# Editing an antibody against a tail protein

The target was a tail protein from the Rhizobium/Agrobacterium group, or possibly one domain of it. The site was mostly helical, with hydrophobic side chains lying among polar and charged ones.

Target sequence: MTETVTVALAKPVTNGETTITELTFREPTVGDLIIGDQMNGQLSKMTAILASISDTPLPAFKKIGAKDFSKIVTATAGLLGNEKKKDTTGG

Starting antibody Fv: VH: QVQLVQSGAEVKKPGASVKVSCKASGYSYVDNEISWVRQAPGQGLEWMGWINLYNGRTSYNQKLQGRVTMTTDTSTSTAYMELRSLRSDDTAVYYCARAAFSSGLGIAYWGQGTLVTVSS VL: DIVMTQSPDSLAVSLGERATINCKSSQSLLDEDFKIDLLTWYQQKPGQPPKLLIYWAEFRASGVPDRFSGSGSGTDFTLTISSLQAEDVAVYYCQSDLNDKYTFGQGTKLEIK

The predicted pose of the binder on its target:
């Protein structure tokens, strides 16, 4: 089973005539990471990978607002290799 | 799980070179840059540059360009920073550090620091 | 190259009171696509590496108490501690990211009055 993360957008964005109200992010493949490596700059790399793993064209993905973008980076951290640690810390 | 472990303290004379190692552990698809940041005693933080662990590309602080070289050994996940032609004002704690995707590419993971003392 | 200037260089604030630290950049840090400011705040206690507090000018990193907040855009930024606690005594740094080059402000030392 492939792990996915779905994030609802507070402010929907358009892709042509389609309105995107949520994005579903999958685990990256090597192909997704190679797309990111073609970008100049860390923010552009991050953006290209996120667009690719949500199957969203980059121009549409770039319409996402700052609050929704922050929500996306927080929600997808576990898919991208090292930040998923929502454990119950019971302590 | 991300850890950065640096080599031990060094004492050097002016004109010498120092090479500090930083072994990275933990996994990241996207956070492949190791930054080097130094701090002289009682002073602020100074970014020296970064190196990409995957492809070896570098970006240097222009004030240090010509004296600093950053390299990697991908087989051991280790980054190196070499500073040449040392001067007494290069005395500092040298940190390696890694940006975190979940923190908007802010530098969330820091090594323990390596004290380099340059004295006659 | 970018210049990051913090003010004040130091301040003393009573426990439970509001502390305000300012940071000014010589160039805009606003990203035109996402309308985020590439400005990060760090806390550093003696003998420790810096700890990330706020990213993109306004978003708290995981585990950072709610009393820390960031605001501002473009060239002028503010870190606010709404109710100072004893453990908040530290040096605070702002940091810009412009074209993948990082620049730190000179730091602001925060003490208990």
């Amino acid at each position: 089973m492939t792990e996915t993360v779905t994030v609802a957008l507070a402010k929907p964005v358009t892709n042509g005539e389609t309105t995107i109200t949520e994005l579903t992010f999958r685990e990256p493949t090597v192909g997704d990471l190679i797309i990111g490596d073609q970008m100049n700059g860390q923010l552009s790399k991050m953006t290209a990978i996120l667009a690719s793993i949500s199957d969203t064209p980059l121009p549409a993905f770039k319409k996402i607002g700052a609050k929704d973008f922050s929500k996306i980076v927080t929600a997808t951290a576990g898919l991208l290799g090292n930040e998923k640690k929502k454990d119950t810390t019971g302590g | 799980q991300v850890q950065l472990v640096q080599s031990g303290a060094e004492v050097k004379k002016p004109g010498a070179s120092v090479k500090v190692s930083c072994k990275a552990s933990g996994y990241s698809y996207v956070d492949n840059e190791i930054s080097w940041v130094r701090q002289a005693p009682g002073q602020g933080l100074e970014w020296m540059g970064w190196i990409n662990l995957y492809n070896g590309r570098t970006s240097y602080n222009q004030k240090l360009q010509g004296r600093v070289t950053m390299t990697t050994d991908t087989s051991t996940s280790t980054a190196y920073m070499e500073l040449r032609s040392l001067r007494s004002d290069d005395t500092a704690v040298y940190y390696c550090a890694r940006a975190a995707f979940s923190s908007g590419l802010g530098i969330a993971y820091w090594g323990q620091g390596t004290l380099v003392t340059v004295s006659s | 190259d970018i210049v990051m200037t913090q003010s004040p260089d130091s301040l003393a604030v009573s426990l439970g009171e509001r502390a305000t630290i300012n940071c000014k950049s010589s160039q805009s840090l606003l990203d035109e696509d996402f309308k985020i400011d590439l400005l990060t705040w760090y806390q550093q206690k003696p003998g420790q590496p810096p700890k990330l507090l706020i990213y993109w000018a306004e978003f708290r990193a995981s585990g950072v108490p709610d009393r820390f907040s960031g605001s501002g855009s473009g060239t002028d930024f503010t870190l606010t501690i709404s109710s100072l606690q004893a453990e908040d005594v530290a040096v605070y740094y702002c940091q810009s990211d412009l074209n993948d080059k990082y620049t730190f402000g000179q730091g602001t030392k925060l003490e208990i009055k």

All structures here were predicted, and every binding outcome was computed from them rather than measured. Heavy and light chain residues carry the prefixes H: and L:, target residues have none, and numbering runs sequentially along each chain.

At the start, the heavy chain gathered around Gln42, Met46 and Leu80, while the light chain covered Leu43 and the stretch from Phe61 to Val73.

Variant 1 combined H:Ser28Thr, H:Val30Gly and H:Glu33Arg in CDR-H1. The serine had grazed Leu80, Gly81 and Asn82, the valine had rested on Ile49 and Leu80, and the glutamate had hydrogen-bonded to Gln42. The result was a large predicted loss. The antibody could not be placed reliably, so removed packing and reversed charge were only possible explanations.

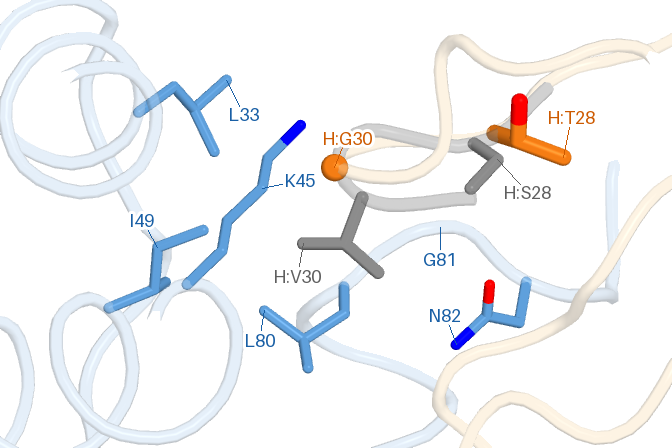
H:Val30Gly and H:Ser28Thr near Ile49, Leu80 and Asn82, with old side chains gray, new ones orange and target residues blue. The close-ups each come from a single predicted structure, whose polar contacts are dashed; the text follows the consensus of the predictions, so the two can differ.

Variant 2 made the edit H:Asp31Ser, at a CDR-H1 position without a consistent target contact. It was predicted to be helpful and became the current lead. Serine made no lasting contact either, so the contacts did not explain the gain.

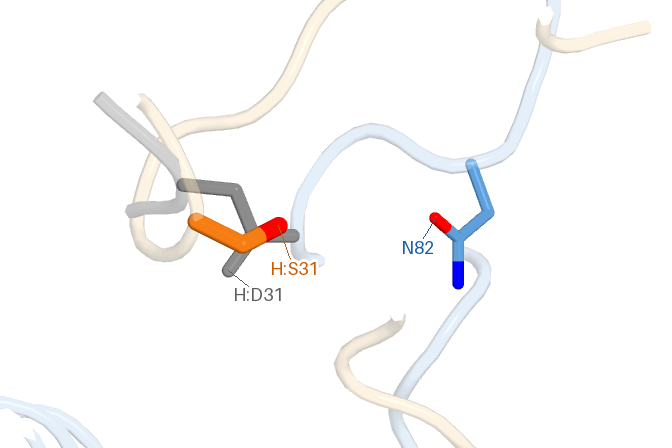
H:Asp31Ser, shown with Asn82.

Variant 3 joined H:Leu105Val in CDR-H3, L:Leu38Val in CDR-L1 and L:Asp100Phe in CDR-L3. H:Leu105 had lain against Gln42 and Met46, L:Leu38 had met Leu43, and the aspartate had touched Gly41 and hydrogen-bonded to the Gln42 backbone. This was a much poorer predicted binder. H:Val105 kept both neighbors, but L:Val38 scarcely reached Leu43, and the phenylalanine sat on Asn40 and Gly41 without the hydrogen bond. Either loss could have contributed.

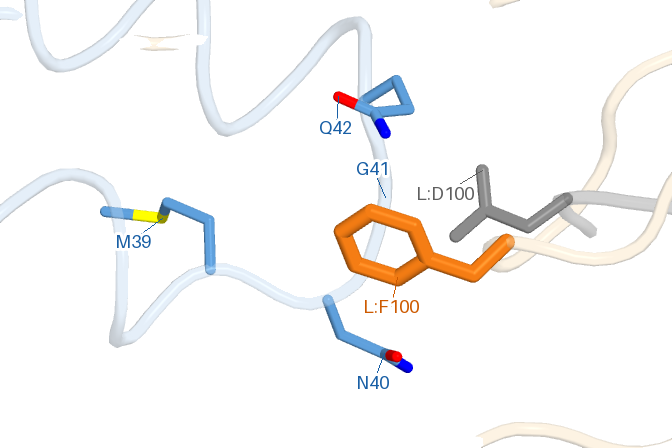
L:Asp100Phe beside Asn40, Gly41 and Gln42.

Variant 4 tried H:Tyr27Trp in CDR-H1, where the current lead's tyrosine only brushed Gly81 and Asn82. The edit was predicted to be harmless but was not kept. Tryptophan lay more fully against both and made a backbone hydrogen bond with Asn82, so extra ring surface apparently offered little on this polar loop.

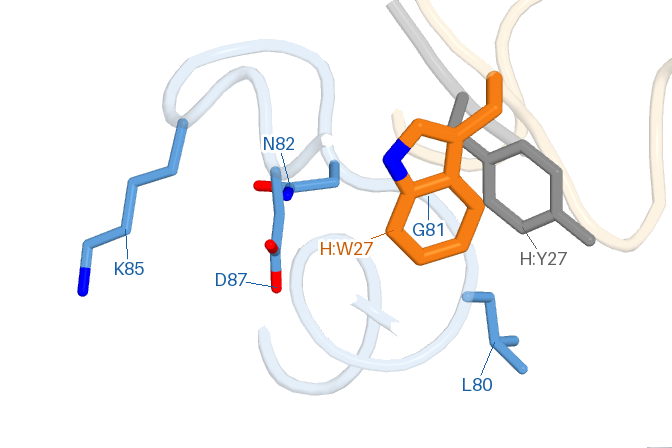
H:Tyr27Trp with Leu80, Gly81 and Asn82.

Variant 5 carried H:Glu33Gln, H:Phe101Ile and L:Phe59Leu. The glutamate had bonded to Gln42, H:Phe101 in CDR-H3 had covered a patch including Met46, Val73 and Leu80, and L:Phe59 in CDR-L2 had spanned Ala66, Lys67 and Ser70. Together they were computed to be strongly unfavorable. Glutamine touched Gln42 without bonding, isoleucine met Leu80 and hydrogen-bonded through its backbone to Glu83, and leucine just grazed Ser70. No single edit could be blamed from this variant alone.

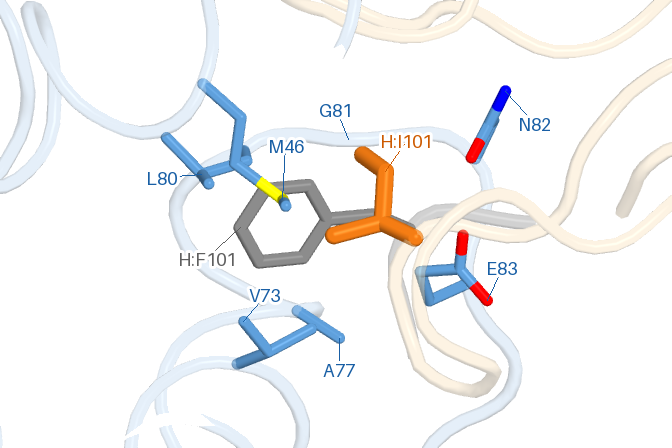
H:Phe101Ile among Met46, Val73, Leu80 and Glu83.

Variant 6 brought together H:Ser28Arg, H:Tyr29Leu and L:Leu38Trp. The serine had skimmed Leu80 and Gly81, the tyrosine had nestled against Pro28, Leu33 and Leu80, and the leucine had touched Leu43. The design was predicted to bind far more weakly. No dependable arrangement emerged, leaving the lost tyrosine ring and crowding near Leu43 as guesses at the cause.

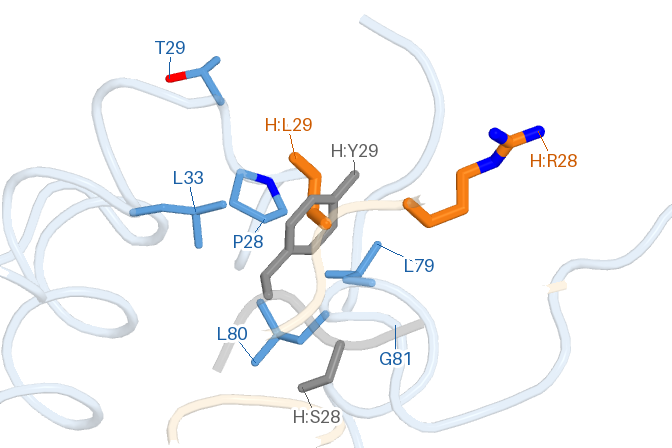
H:Tyr29Leu and H:Ser28Arg near Pro28, Leu33 and Leu80.

Variant 7 made only L:Phe59Ala, replacing the ring that lay across Ala66, Lys67 and Ser70. A large predicted loss followed. Alanine hardly reached Ser70, and contacts around Gln42 and Leu43 rearranged. A methyl group probably could not replace a flat ring against this helix.

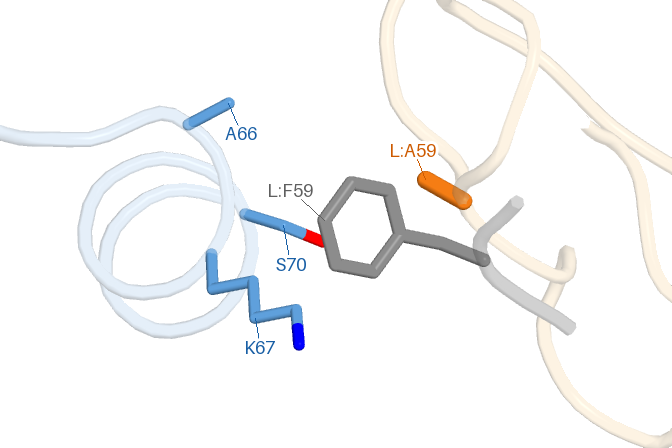
L:Phe59Ala opposite Ala66, Lys67 and Ser70.

Variant 8 introduced H:Gly104Lys in CDR-H3, where glycine had lightly touched Met46 and Val73. It was predicted to be very harmful. Lysine leaned on Ser70 and Val73 and hydrogen-bonded to Thr74, but packing against Ile49, Gln42 and Phe61 was lost elsewhere. Making room for the side chain may have disturbed the wider fit.

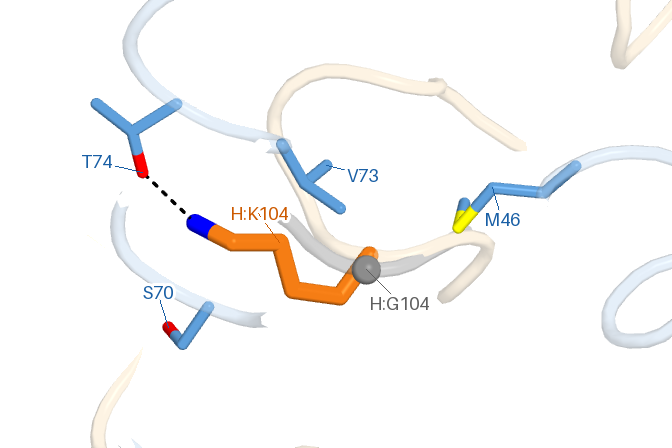
H:Gly104Lys with Met46, Ser70, Val73 and Thr74.

Variant 9 used L:Phe59Arg, exchanging the ring on Ala66, Lys67 and Ser70 for a flexible, charged side chain. The edit was computed to be highly unfavorable. Arginine hydrogen-bonded to Ser70, but the antibody shifted, taking H:Val30 off Ile49 and Leu80 and bringing H:Glu33 near the like charge of Asp37. The polar bond seemed a poor substitute for the ring's packing.

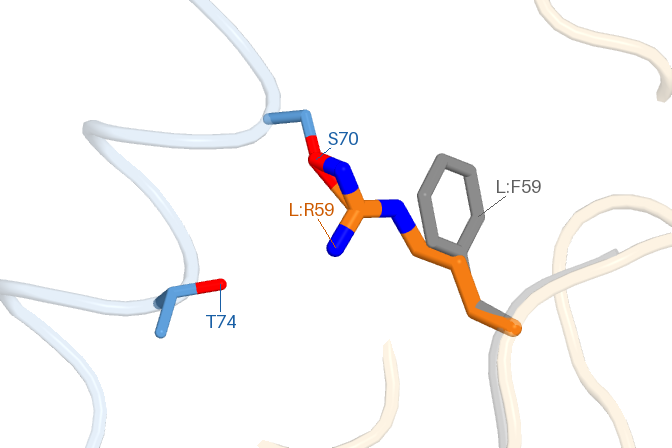
L:Phe59Arg near Ser70 and Thr74, with the old binder laid onto the new pose.

Variant 10 combined H:Ala100Ser and H:Ser102Ala in CDR-H3 with L:Phe34Leu in CDR-L1. The alanine had lacked a stable contact, the serine had brushed Val73, Thr74 and Ala77, and the phenylalanine had touched Thr47, Phe61, Lys62, Ile64 and Phe69. This was a better predicted binder, and all three edits entered the current lead. The H:Ser100 side chain and H:Ala102 backbone hydrogen-bonded to Glu83, which also met H:Val2 and H:Tyr109, while L:Leu34 sat against Leu43, Thr47 and Lys62. Supplying donors to Glu83 plausibly helped, though no edit was tested alone.

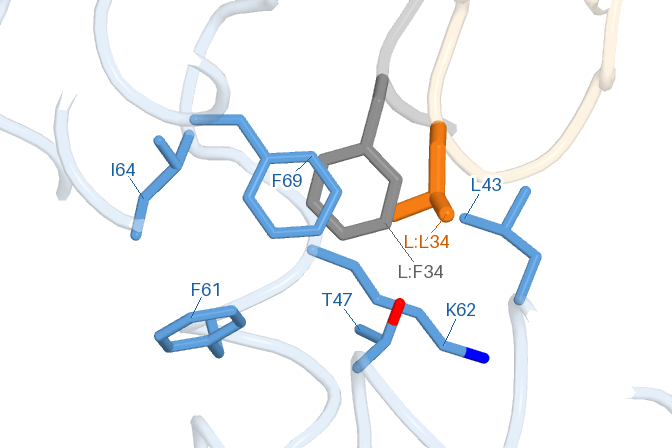
L:Phe34Leu among Leu43, Thr47, Phe61, Lys62 and Phe69.

Variant 11 tested L:Phe59Trp, enlarging the ring that covered Ala66, Lys67 and Ser70. The antibody was predicted to bind much more weakly. Tryptophan retained only Ser70, and heavy chain backbone bonds to Asn82 disappeared. The position apparently depended on phenylalanine's size and shape, beyond being aromatic.

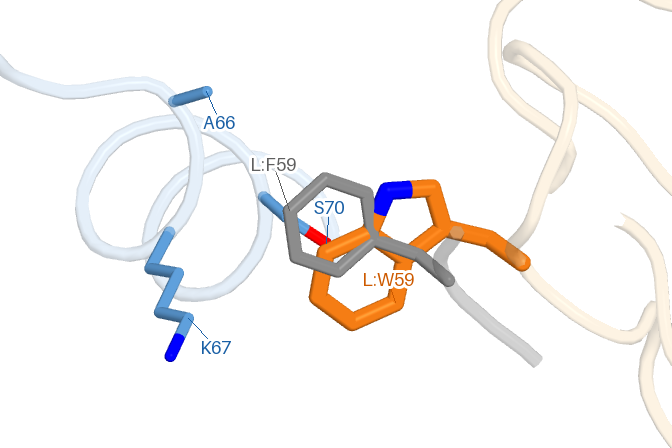
L:Phe59Trp beside Ala66, Lys67 and Ser70.

Variant 12 made H:Phe101Ile on its own. The phenylalanine had contacted Met46, Leu50, Val73, Thr76, Ala77 and Leu80, with its backbone bonded to Glu83. The edit gave a predicted gain and joined the current lead. Isoleucine kept just Ala77, Leu80 and the Glu83 bond, but the H:Ala102 backbone now bonded to Thr74 and H:Leu105 reached Leu43. A smaller residue may have let the loop settle better. The loss in variant 5 therefore probably reflected its other edits or the earlier background.

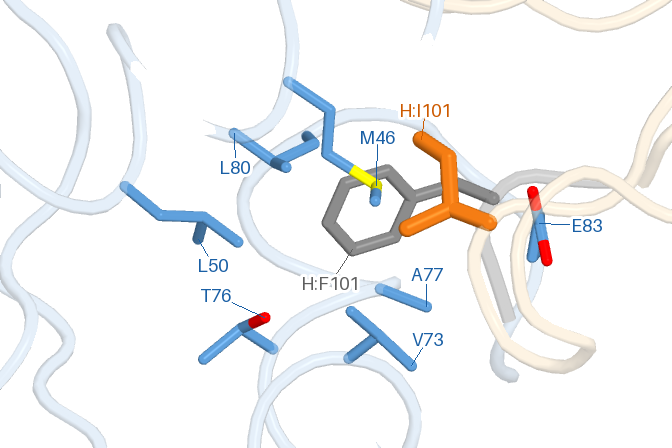
H:Phe101Ile with Met46, Val73, Ala77, Leu80 and Glu83.

Variant 13 applied H:Gly104Thr to a glycine that now just skimmed Val73. This made a far poorer predicted binder. Threonine found no consistent partner, and hydrogen bonds to Gln42 and Thr74 were lost elsewhere. Taken with the lysine result, this suggested that the loop needed glycine's small size or backbone freedom.

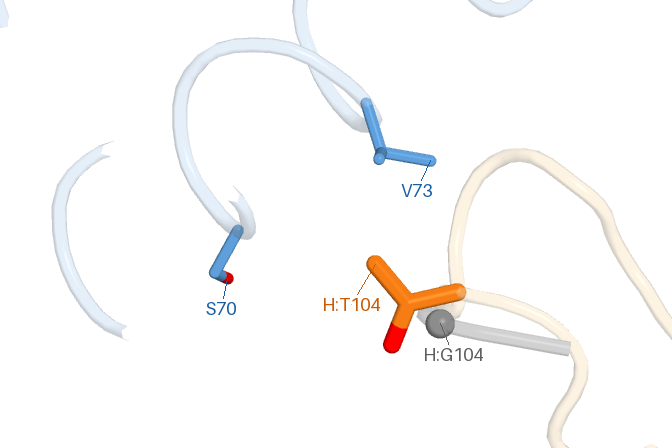
H:Gly104Thr, shown with Ser70 and Val73.

Variant 14 tried H:Ile101Ser, replacing the side chain that rested on Ala77 and Leu80. It was computed to be about neutral, so isoleucine stayed. Serine gave up that packing and bonded to Glu83 through both hydroxyl and backbone, while H:Ala102 lost its own Glu83 bond. These changes may have balanced, implying that hydrophobic bulk was dispensable here.

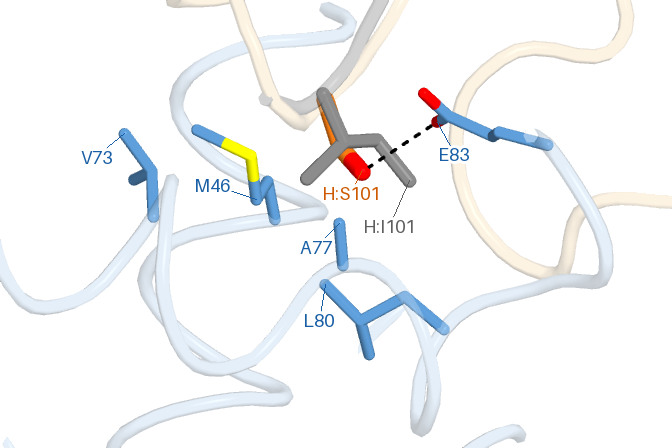
H:Ile101Ser near Ala77, Leu80 and Glu83.

Variant 15 made L:Lys35Asn in CDR-L1, where lysine had only glancing contact with Ala66. Predicted binding was essentially unchanged, and the edit was dropped. Asparagine touched Ala66 just as faintly, so the position probably contributed little.

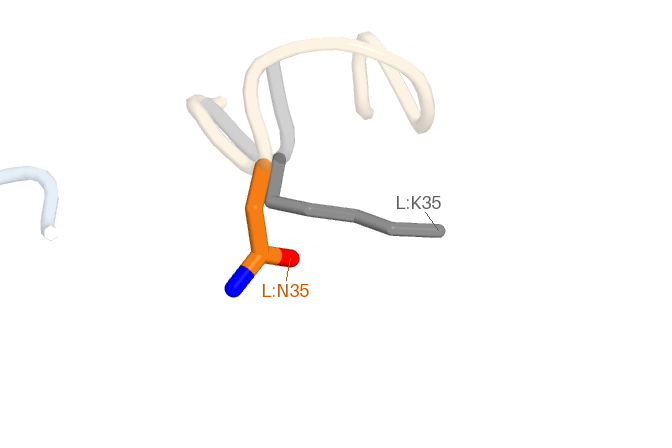
L:Lys35Asn, with no target residue close enough to draw.

The best design was variant 12, carrying H:Asp31Ser, H:Ala100Ser, H:Phe101Ile, H:Ser102Ala and L:Phe34Leu. It had a confidently modelled interface and was predicted to bind far more tightly than the start.

Final sequence: VH: QVQLVQSGAEVKKPGASVKVSCKASGYSYVSNEISWVRQAPGQGLEWMGWINLYNGRTSYNQKLQGRVTMTTDTSTSTAYMELRSLRSDDTAVYYCARASIASGLGIAYWGQGTLVTVSS VL: DIVMTQSPDSLAVSLGERATINCKSSQSLLDEDLKIDLLTWYQQKPGQPPKLLIYWAEFRASGVPDRFSGSGSGTDFTLTISSLQAEDVAVYYCQSDLNDKYTFGQGTKLEIK

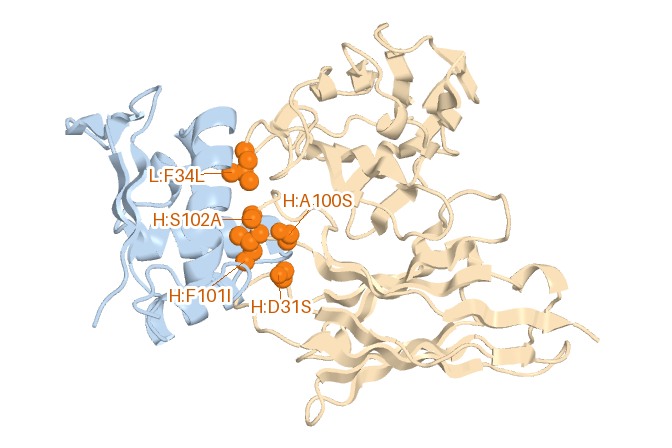
The final complex, with the target pale blue, the binder pale orange and side chains that differ from the start as orange spheres.

On the light chain, the predictions favored phenylalanine at L:59, lying across Ala66, Lys67 and Ser70. Nearby, L:Trp56 covered Phe69 and Val73, L:Tyr55 bonded to Ser70, and L:Asp33 formed a salt bridge with Lys62, though these three were never varied. Aliphatic side chains at L:34, L:36 and L:38 surrounded Leu43.

On the heavy chain, they favored a CDR-H3 offering hydrogen bonds to Glu83, with serine at H:100 and alanine at H:102 (tested only together with L:Leu34), something smaller than phenylalanine at H:101, and glycine at H:104. In CDR-H1, serine was preferred to aspartate at H:31, while H:Tyr29 and H:Val30 held Leu80 and H:Glu33 bonded to Gln42.

The predictions argued most clearly against replacing L:Phe59 or adding a side chain at H:104, even one that made new contacts. Edits at H:28, H:29, H:30, H:33, H:105, L:38 and L:100 also warranted caution, although their predicted losses came only in combinations.